User: What is the target, and where does the binder sit on it?

Model: It is a bacterial DUF6922 domain-containing protein. The site is mostly helical, with hydrophobic side chains bordered by polar and charged ones. The binder is a nanobody.

User: Here are the sequences.

Target: MRKLPYFLEKYFWDVDFPGIDKKTYSAFIIERILEFGDKKSIRWMMNSFNLDEIKEVIIASRILSKKSANFWQIIFKIERDNILCFRKPSLQKQKMIWKY

Starting nanobody: EVQLVESGGGLVQPGGSLRLSCTASGMTDSILGMGWYRQAPGNQRELAATIYGERNTEYADSVKGRFTISRDKNTVYLQMNSLKPEDTAVYYCHLLKLYSSGTFPQYWGQGTQVTVSS

Structure prediction before any mutation:
Amino acid sequence: MRKLPYFLEKYFWDVDFPGIDKKTYSAFIIERILEFGDKKSIRWMMNSFNLDEIKEVIIASRILSKKSANFWQIIFKIERDNILCFRKPSLQKQKMIWKY
Amino acid sequence: EVQLVESGGGLVQPGGSLRLSCTASGMTDSILGMGWYRQAPGNQRELAATIYGERNTEYADSVKGRFTISRDKNTVYLQMNSLKPEDTAVYYCHLLKLYSSGTFPQYWGQGTQVTVSS
């Protein structure tokens, strides 16, 4: 079935939800569930996409919060060095930014 | 509280097969994954196989193609074919829960011995 379950709609507030199909928008759907999903939505994700697909989203996302990326990295035992959103600004730029 | 009851271990010749099972009871809501870890004497406990949800599986490289994990609701199975002496270890059932609070409690079985010797 190409349509998403109705209980996912709350995570896709900014798009035409009926227009989202699972196959075409897989990375987008996975990313939203990883960031915002409840237990029911996470179970659906784990039954709907291959584990490699889910891991690739965790690794490659520039949008996932560091908190979510860290949580899923621990769960799936992903090497932290592989995860894009953990790339830090230089320490000097970070110190300058936070000083103010 | 979750209780894990394991069965199916034993002594087998190289090339033989065993089937491990583990049934979870008690508060079995919110299971994210179930699986098997193993520990040989002098080694750290390592992943053998895990299944997330109902079908997403992960295997250690050393067992790929020989072991098959499957799950039926609260019971996880590990079919172990083409067993080698290197597979000798205590096999521990592992259960991972996920709560909406972001808490992921883990539960371990008591372990079942698998011995592969000629």
């Amino acid at each position: 079935m190409r349509k998403l379950p109705y209980f996912l709609e709350k995570y896709f507030w900014d798009v035409d939800f009926p227009g989202i199909d699972k196959k075409t928008y897989s990375a987008f759907i996975i990313e939203r569930i990883l960031e915002f999903g409840d237990k029911k939505s996470i179970r659906w994700m784990m039954n709907s996409f291959n584990l490699d697909e889910i891991k690739e989203v965790i690794i490659a996302s520039r949008i996932l919060s560091k908190k979510s990326a860290n949580f899923w990295q621990i769960i799936f035992k992903i090497e932290r060095d592989n995860i894009l959103c953990f790339r830090k600004p230089s320490l000097q730029k970070q110190k300058m930014i936070w000083k103010y | 509280e979750v209780q894990l009851v394991e069965s199916g271990g034993g002594l087998v010749q190289p090339g033989g097969s065993l089937r491990l099972s583990c049934t979870a009871s008690g508060m079995t809501d919110s299971i994210l994954g179930m699986g098997w870890y193993r520990q040989a004497p002098g080694n750290q406990r390592e992943l053998a196989a895990t299944i997330y949800g109902e079908r997403n599986t992960e295997y250690a490289d050393s067992v790929k193609g020989r072991f098959t994990i499957s799950r039926d609701k609260n019971t996880v199975y590990l079919q172990m074919n083409s067993l080698k002496p290197e597979d000798t270890a205590v096999y521990y059932c592992h259960l991972l829960k996920l709560y909406s609070s972001g808490t992921f409690p883990q539960y371990w079985g008591q372990g079942t011995q698998v011995t592969v010797s000629s």

How do they meet?

Model: All structures and binding changes here are computed, not measured in a lab. Numbering is sequential along each chain. The nanobody's CDR2 loop lies against target residues Met46 to Leu51, its CDR3 covers target Phe71, Ile74 and Ile75, and its CDR1 reaches target Lys39. Each round mutates the working design, the best so far, and is compared with it.

User: What do R55S and F104L do?

Model: Predicted binding is about the same, so neither is kept. In CDR2, Arg55 only grazes the target, and serine makes no lasting contact. In CDR3, leucine loses Phe104's contact with target Phe71 but still covers Ile74 and Ile75, which may be enough.

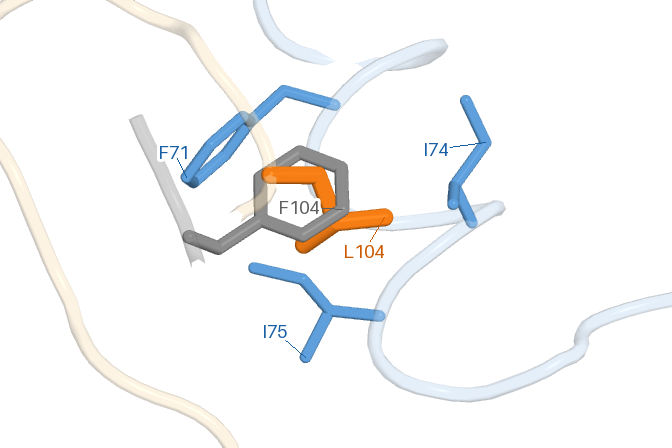
F104L beside target Phe71, Ile74 and Ile75, with the old side chain gray, the new one orange and target residues blue. These views use one predicted model apiece and draw its polar contacts as dashes; some don't hold up in repeat predictions, and the text doesn't count them.

User: How about G53D in CDR2?

Model: Predicted binding is weaker, and it is dropped. Gly53 lies lightly against target Met46 and Asn47, while the variant cannot be placed reliably. There may be little room here for a side chain.

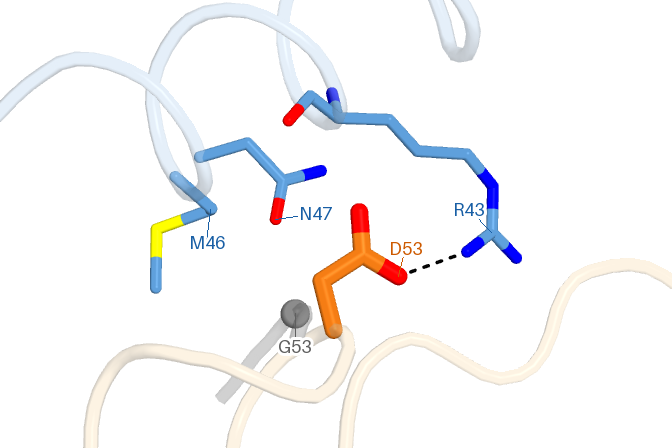
G53D with target Arg43, Met46 and Asn47.

User: And N56S with L98P?

Model: The pair gives weaker predicted binding and is discarded. CDR2's Asn56 hydrogen-bonds to the backbone of target Met46, Phe49 and Leu51, and CDR3's Leu98 rests on target Ile42 and Phe71. The variant's position is uncertain. Serine may be too short, or proline may distort its loop.

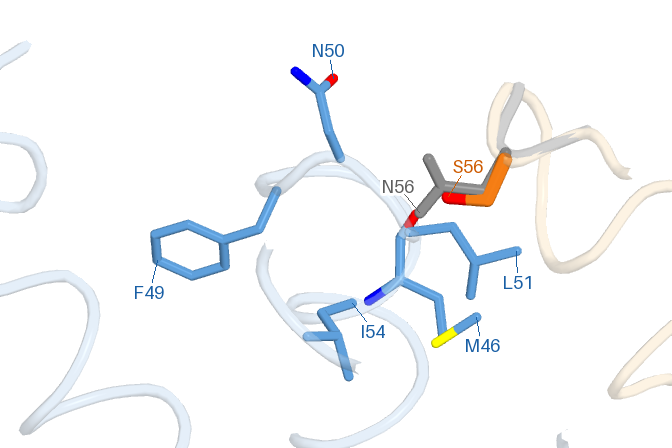
N56S overlaid on the earlier design's pose, with target Met46, Phe49, Asn50 and Leu51.

User: What happens with L96F in CDR3?

Model: Predicted binding hardly moves, so leucine stays. Both side chains lean on target Ile75, and the larger ring finds no new partner.

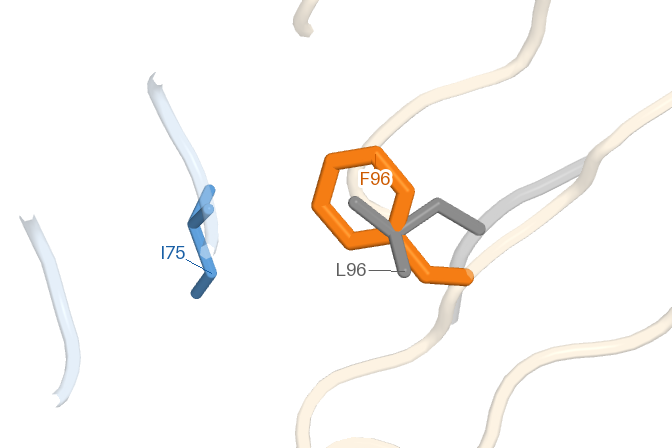
L96F next to target Ile75.

User: What about N56Q with L98I?

Model: Predicted binding is weaker, and both are left out. No dependable arrangement emerges. Glutamine's extra length could misplace the amide that bonds to the target backbone, or isoleucine could fit target Ile42 and Phe71 poorly; the effects cannot be separated.

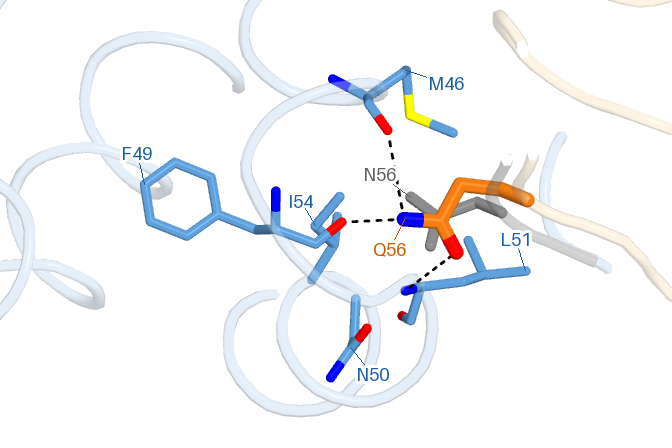
N56Q with target Met46, Phe49, Asn50 and Leu51.

User: How do S30L and G53I fare?

Model: They make predicted binding weaker and are not adopted. The variant has no trustworthy placement. Leucine cannot reproduce the hydrogen bond from CDR1's Ser30 to target Lys39, and isoleucine, like aspartate earlier, may crowd position 53.

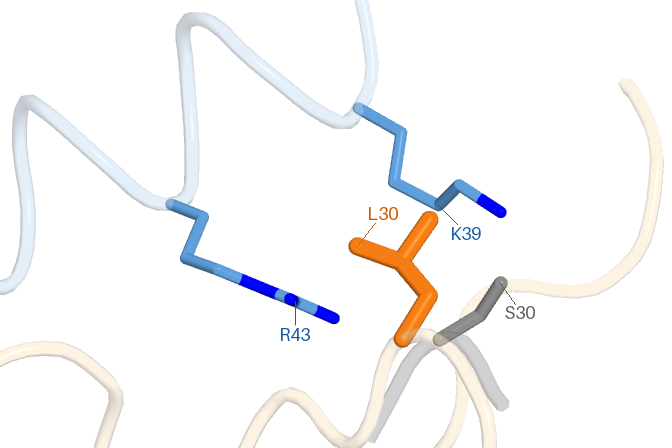
S30L overlaid on the earlier design's pose, with target Lys39 and Arg43.

User: What does G102F do in CDR3?

Model: Predicted binding is stronger, and it joins the working design. Glycine only brushes target Phe71, whereas phenylalanine lies against Lys67, Ser68 and Phe71. The ring probably helps by covering nonpolar surface that glycine leaves exposed.

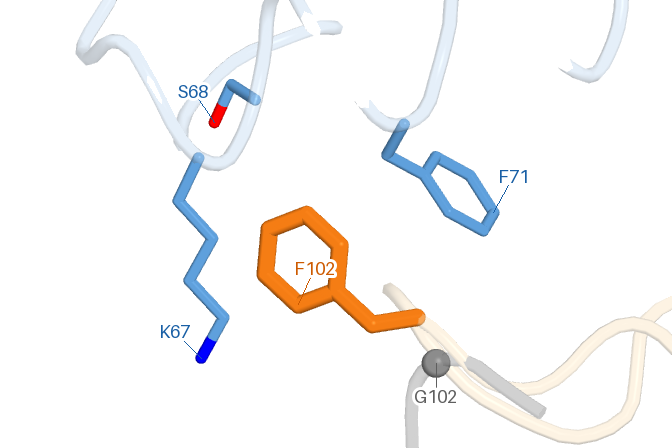
G102F with target Lys67, Ser68 and Phe71.

User: And E54D with R55I in CDR2?

Model: Predicted binding is essentially unchanged, so the working design stands. Position 54 keeps its backbone hydrogen bond to target Asn47. Ile55 rests on Asn47, replacing the bond Arg55 now makes to target Ser48's backbone, and framework Tyr37 loses its bond to target Lys77. Gains and losses may cancel.

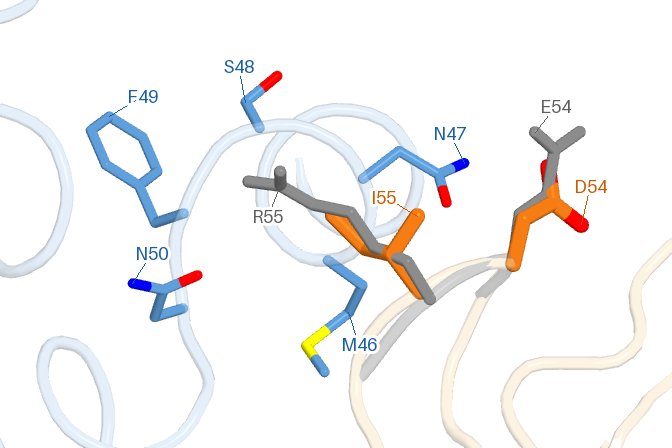
R55I and E54D with target Met46, Asn47, Ser48 and Phe49.

User: What about Y99V in CDR3?

Model: It makes little difference to predicted binding and is not taken up. Tyrosine and valine both merely skim target Lys39, so the ring seems to contribute little.

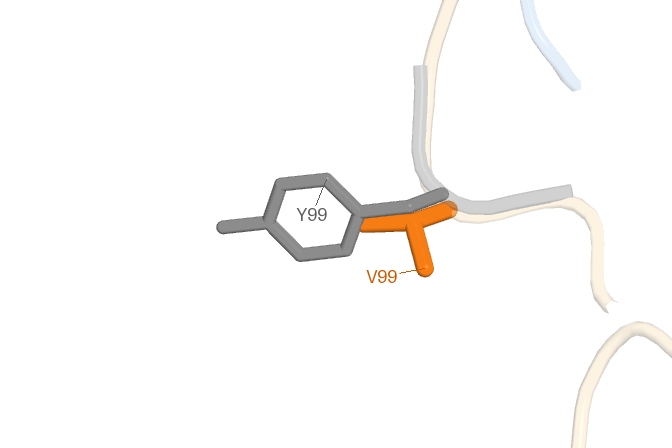
Y99V, with no target residue near enough to be drawn.

User: What comes of Y52K, G53D, L98T and F104Q together?

Model: Predicted binding is far weaker, and none is kept. CDR2's Tyr52 lies on target Met46, Leu51 and Phe76 and hydrogen-bonds to Lys77 and the Ile75 backbone. Nanobody Leu98 touches target Lys39 and Ile42, while Phe104 covers target Phe71, Trp72 and Ile75. The variant cannot be positioned reliably. Polar replacements probably suit these largely oily surfaces badly, though G53D is already unfavorable alone.

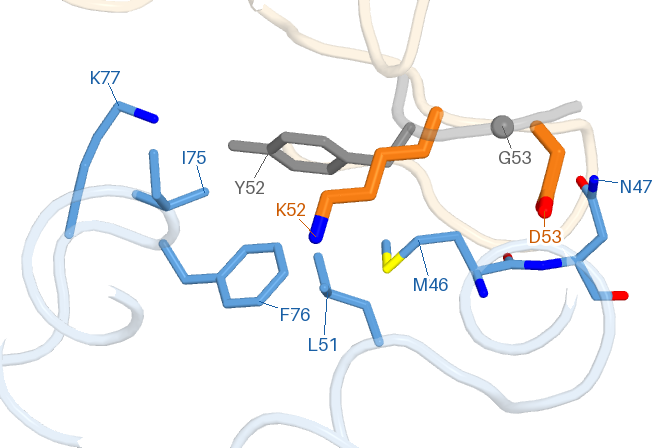
Y52K and G53D overlaid on the earlier design's pose, with target Met46, Asn47, Leu51, Ile75 and Phe76.

User: And Y52Q by itself?

Model: Much weaker binding is predicted, so tyrosine stays. The variant's placement is unresolved. Glutamine can form hydrogen bonds, but it lacks the broad ring that spans target Met46, Leu51 and Phe76, which likely explains the loss.

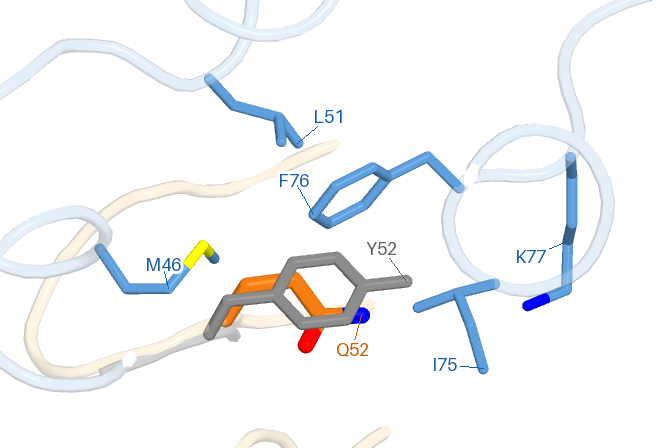
Y52Q with target Met46, Leu51, Ile75, Phe76 and Lys77.

User: How about E54D, R55I, T103E and F104Y?

Model: Predicted binding is stronger, and all four carry forward. Asp54 and Ile55 nestle against target Asn47. In CDR3, Tyr104 retains target Phe71 and Ile75 but not Trp72, and Glu103 loses threonine's faint touch on Phe71. Nanobody Leu98 and Ser101 gain contact with Phe71, while Phe102 leaves it and Ser68. Since the CDR2 pair is neutral alone, the CDR3 mutations or the combination may be responsible.

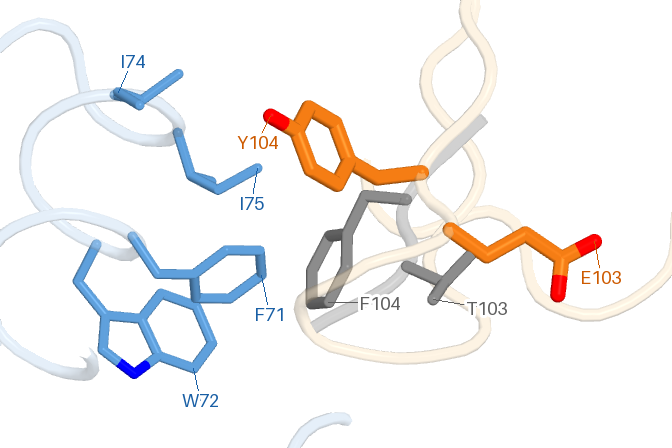
F104Y and T103E with target Phe71, Trp72, Ile74 and Ile75.

User: What do S30G and P105A do?

Model: Together they give stronger predicted binding and enter the working design. Gly30 gives up serine's hydrogen bond to target Lys39, but nanobody Asp29 forms a salt bridge with that lysine, and Leu32 reaches target Met46. CDR3's position 105 has no stable contact either way. The loops may settle differently, but neither mutation can be credited alone.

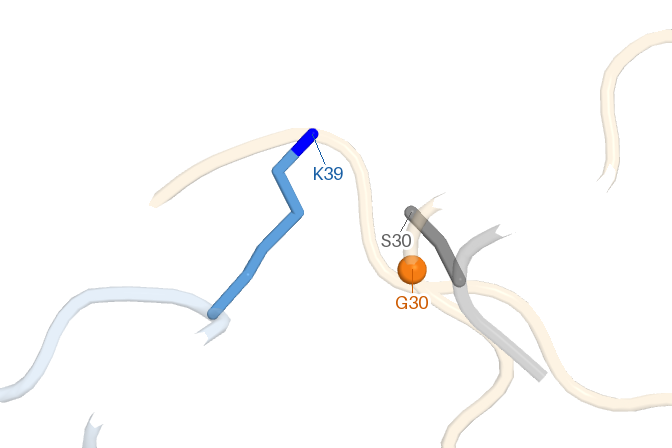
S30G beside target Lys39.

User: What about I55Q with F102Y?

Model: Predicted binding becomes far weaker, and both are rejected. Ile55 rests on target Asn47, and Phe102 on target Lys67, Ser68 and Phe71; the variant has no reliable fit. Position 55 tolerates other polar residues in earlier designs, so the added hydroxyl at 102 is the likelier, though unproven, cause.

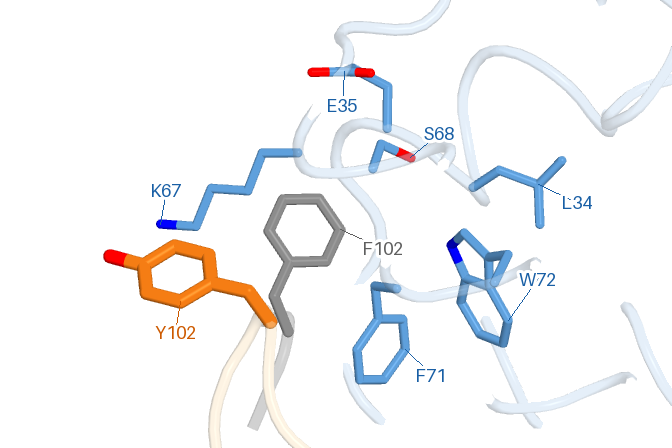
F102Y overlaid on the earlier design's pose, with target Leu34, Glu35, Lys67, Ser68 and Phe71.

User: And Y52D with Y104R?

Model: Predicted binding is much weaker, so both tyrosines remain. The variant's location is uncertain. Charges replace the rings covering target Met46, Leu51 and Phe76 on one side and Phe71, Ile74 and Ile75 on the other. Burying a charge is costly, though losing Tyr52 might suffice.

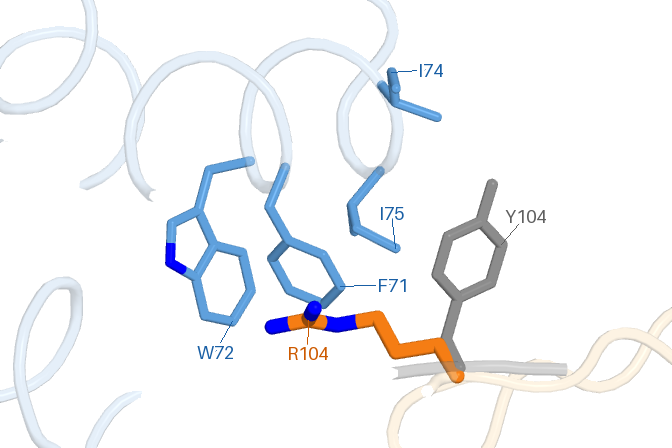
Y104R overlaid on the earlier design's pose, with target Phe71, Trp72, Ile74 and Ile75.

User: How does S101Q in CDR3 fare?

Model: Predicted binding stays level, and serine is retained. Ser101 has no consistent contact, while glutamine hydrogen-bonds to target Glu35's backbone. That bond may merely replace one to water.

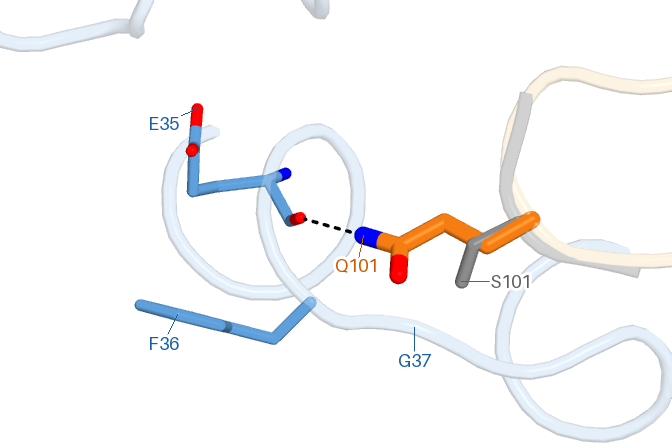
S101Q with target Glu35, Phe36 and Gly37.

User: What about L96V with Y99V?

Model: Stronger binding is predicted, and both are kept. Val96 withdraws almost entirely from target Ile75, and Val99 stays peripheral. Nanobody Leu32 gains target Phe71 and Ile75, Tyr52 trades packing on Met46 for Ile75, and Leu98 leaves Ile42. Y99V alone is neutral in an earlier design, so the smaller residue at 96 may be letting neighbors close in.

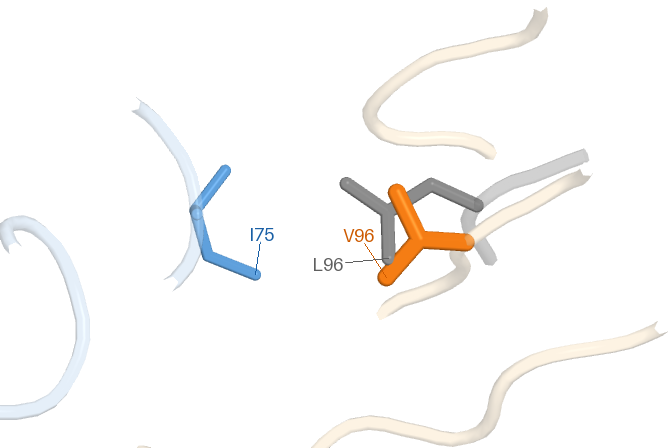
L96V next to target Ile75.

User: What does N56Y do?

Model: Predicted binding is far weaker, and asparagine stays. Tyrosine touches the same target stretch and hydrogen-bonds to the backbone of Phe49 and Asn50, but the bonds to Met46 and Leu51 disappear. Nanobody Tyr52 also loses target Ile75, and Leu32 loses Met46, suggesting that the bulky ring displaces the surrounding interface.

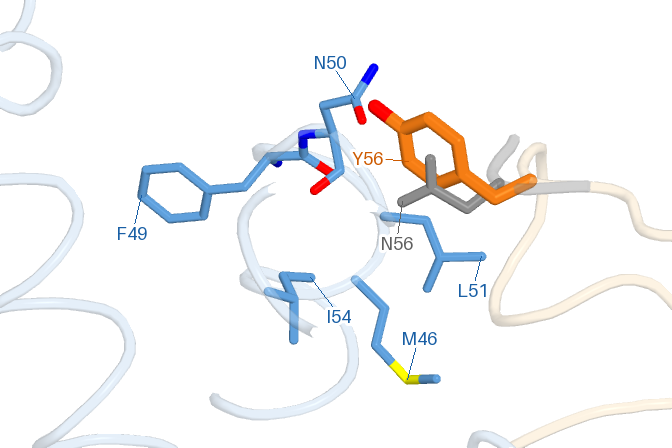
N56Y with target Met46, Phe49, Asn50 and Leu51.

User: Which design is best overall?

Model: The one carrying S30G, E54D, R55I, L96V, Y99V, G102F, T103E, F104Y and P105A. Its predicted binding is far stronger than the starting nanobody's, and its interface is modelled with confidence.

Final nanobody: EVQLVESGGGLVQPGGSLRLSCTASGMTDGILGMGWYRQAPGNQRELAATIYGDINTEYADSVKGRFTISRDKNTVYLQMNSLKPEDTAVYYCHLVKLVSSFEYAQYWGQGTQVTVSS

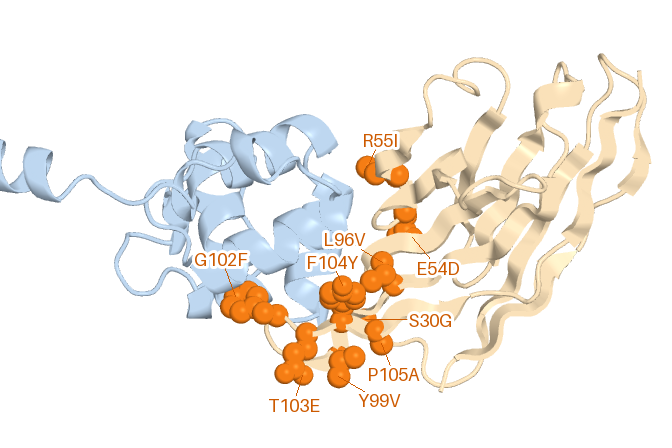
The final complex, with the target pale blue, the nanobody pale orange and side chains that differ from the start as orange spheres.

User: What does this target want from a binder?

Model: The predictions favor keeping the nanobody's Tyr52, with its ring on target Leu51, Ile75 and Phe76, and Asn56, whose compact amide suits the backbone of target Met46, Phe49 and Leu51. They also favor hydrophobic cover around target Phe71 and Ile75, supplied by the nanobody's Leu32, Leu98, Phe102 and Tyr104, perhaps helped by a small residue at 96.

At the rim, acidic side chains meet the target's positive charges: Asp29 pairs with Lys39, Asp54 with Arg43, and Glu58 with Lys55, although none of these salt bridges is tested alone.

The predictions argue against replacing Tyr52, resizing Asn56 or adding a side chain at Gly53. Polar or charged replacements on the hydrophobic patch also look unfavorable, though that evidence comes mostly from combined mutations.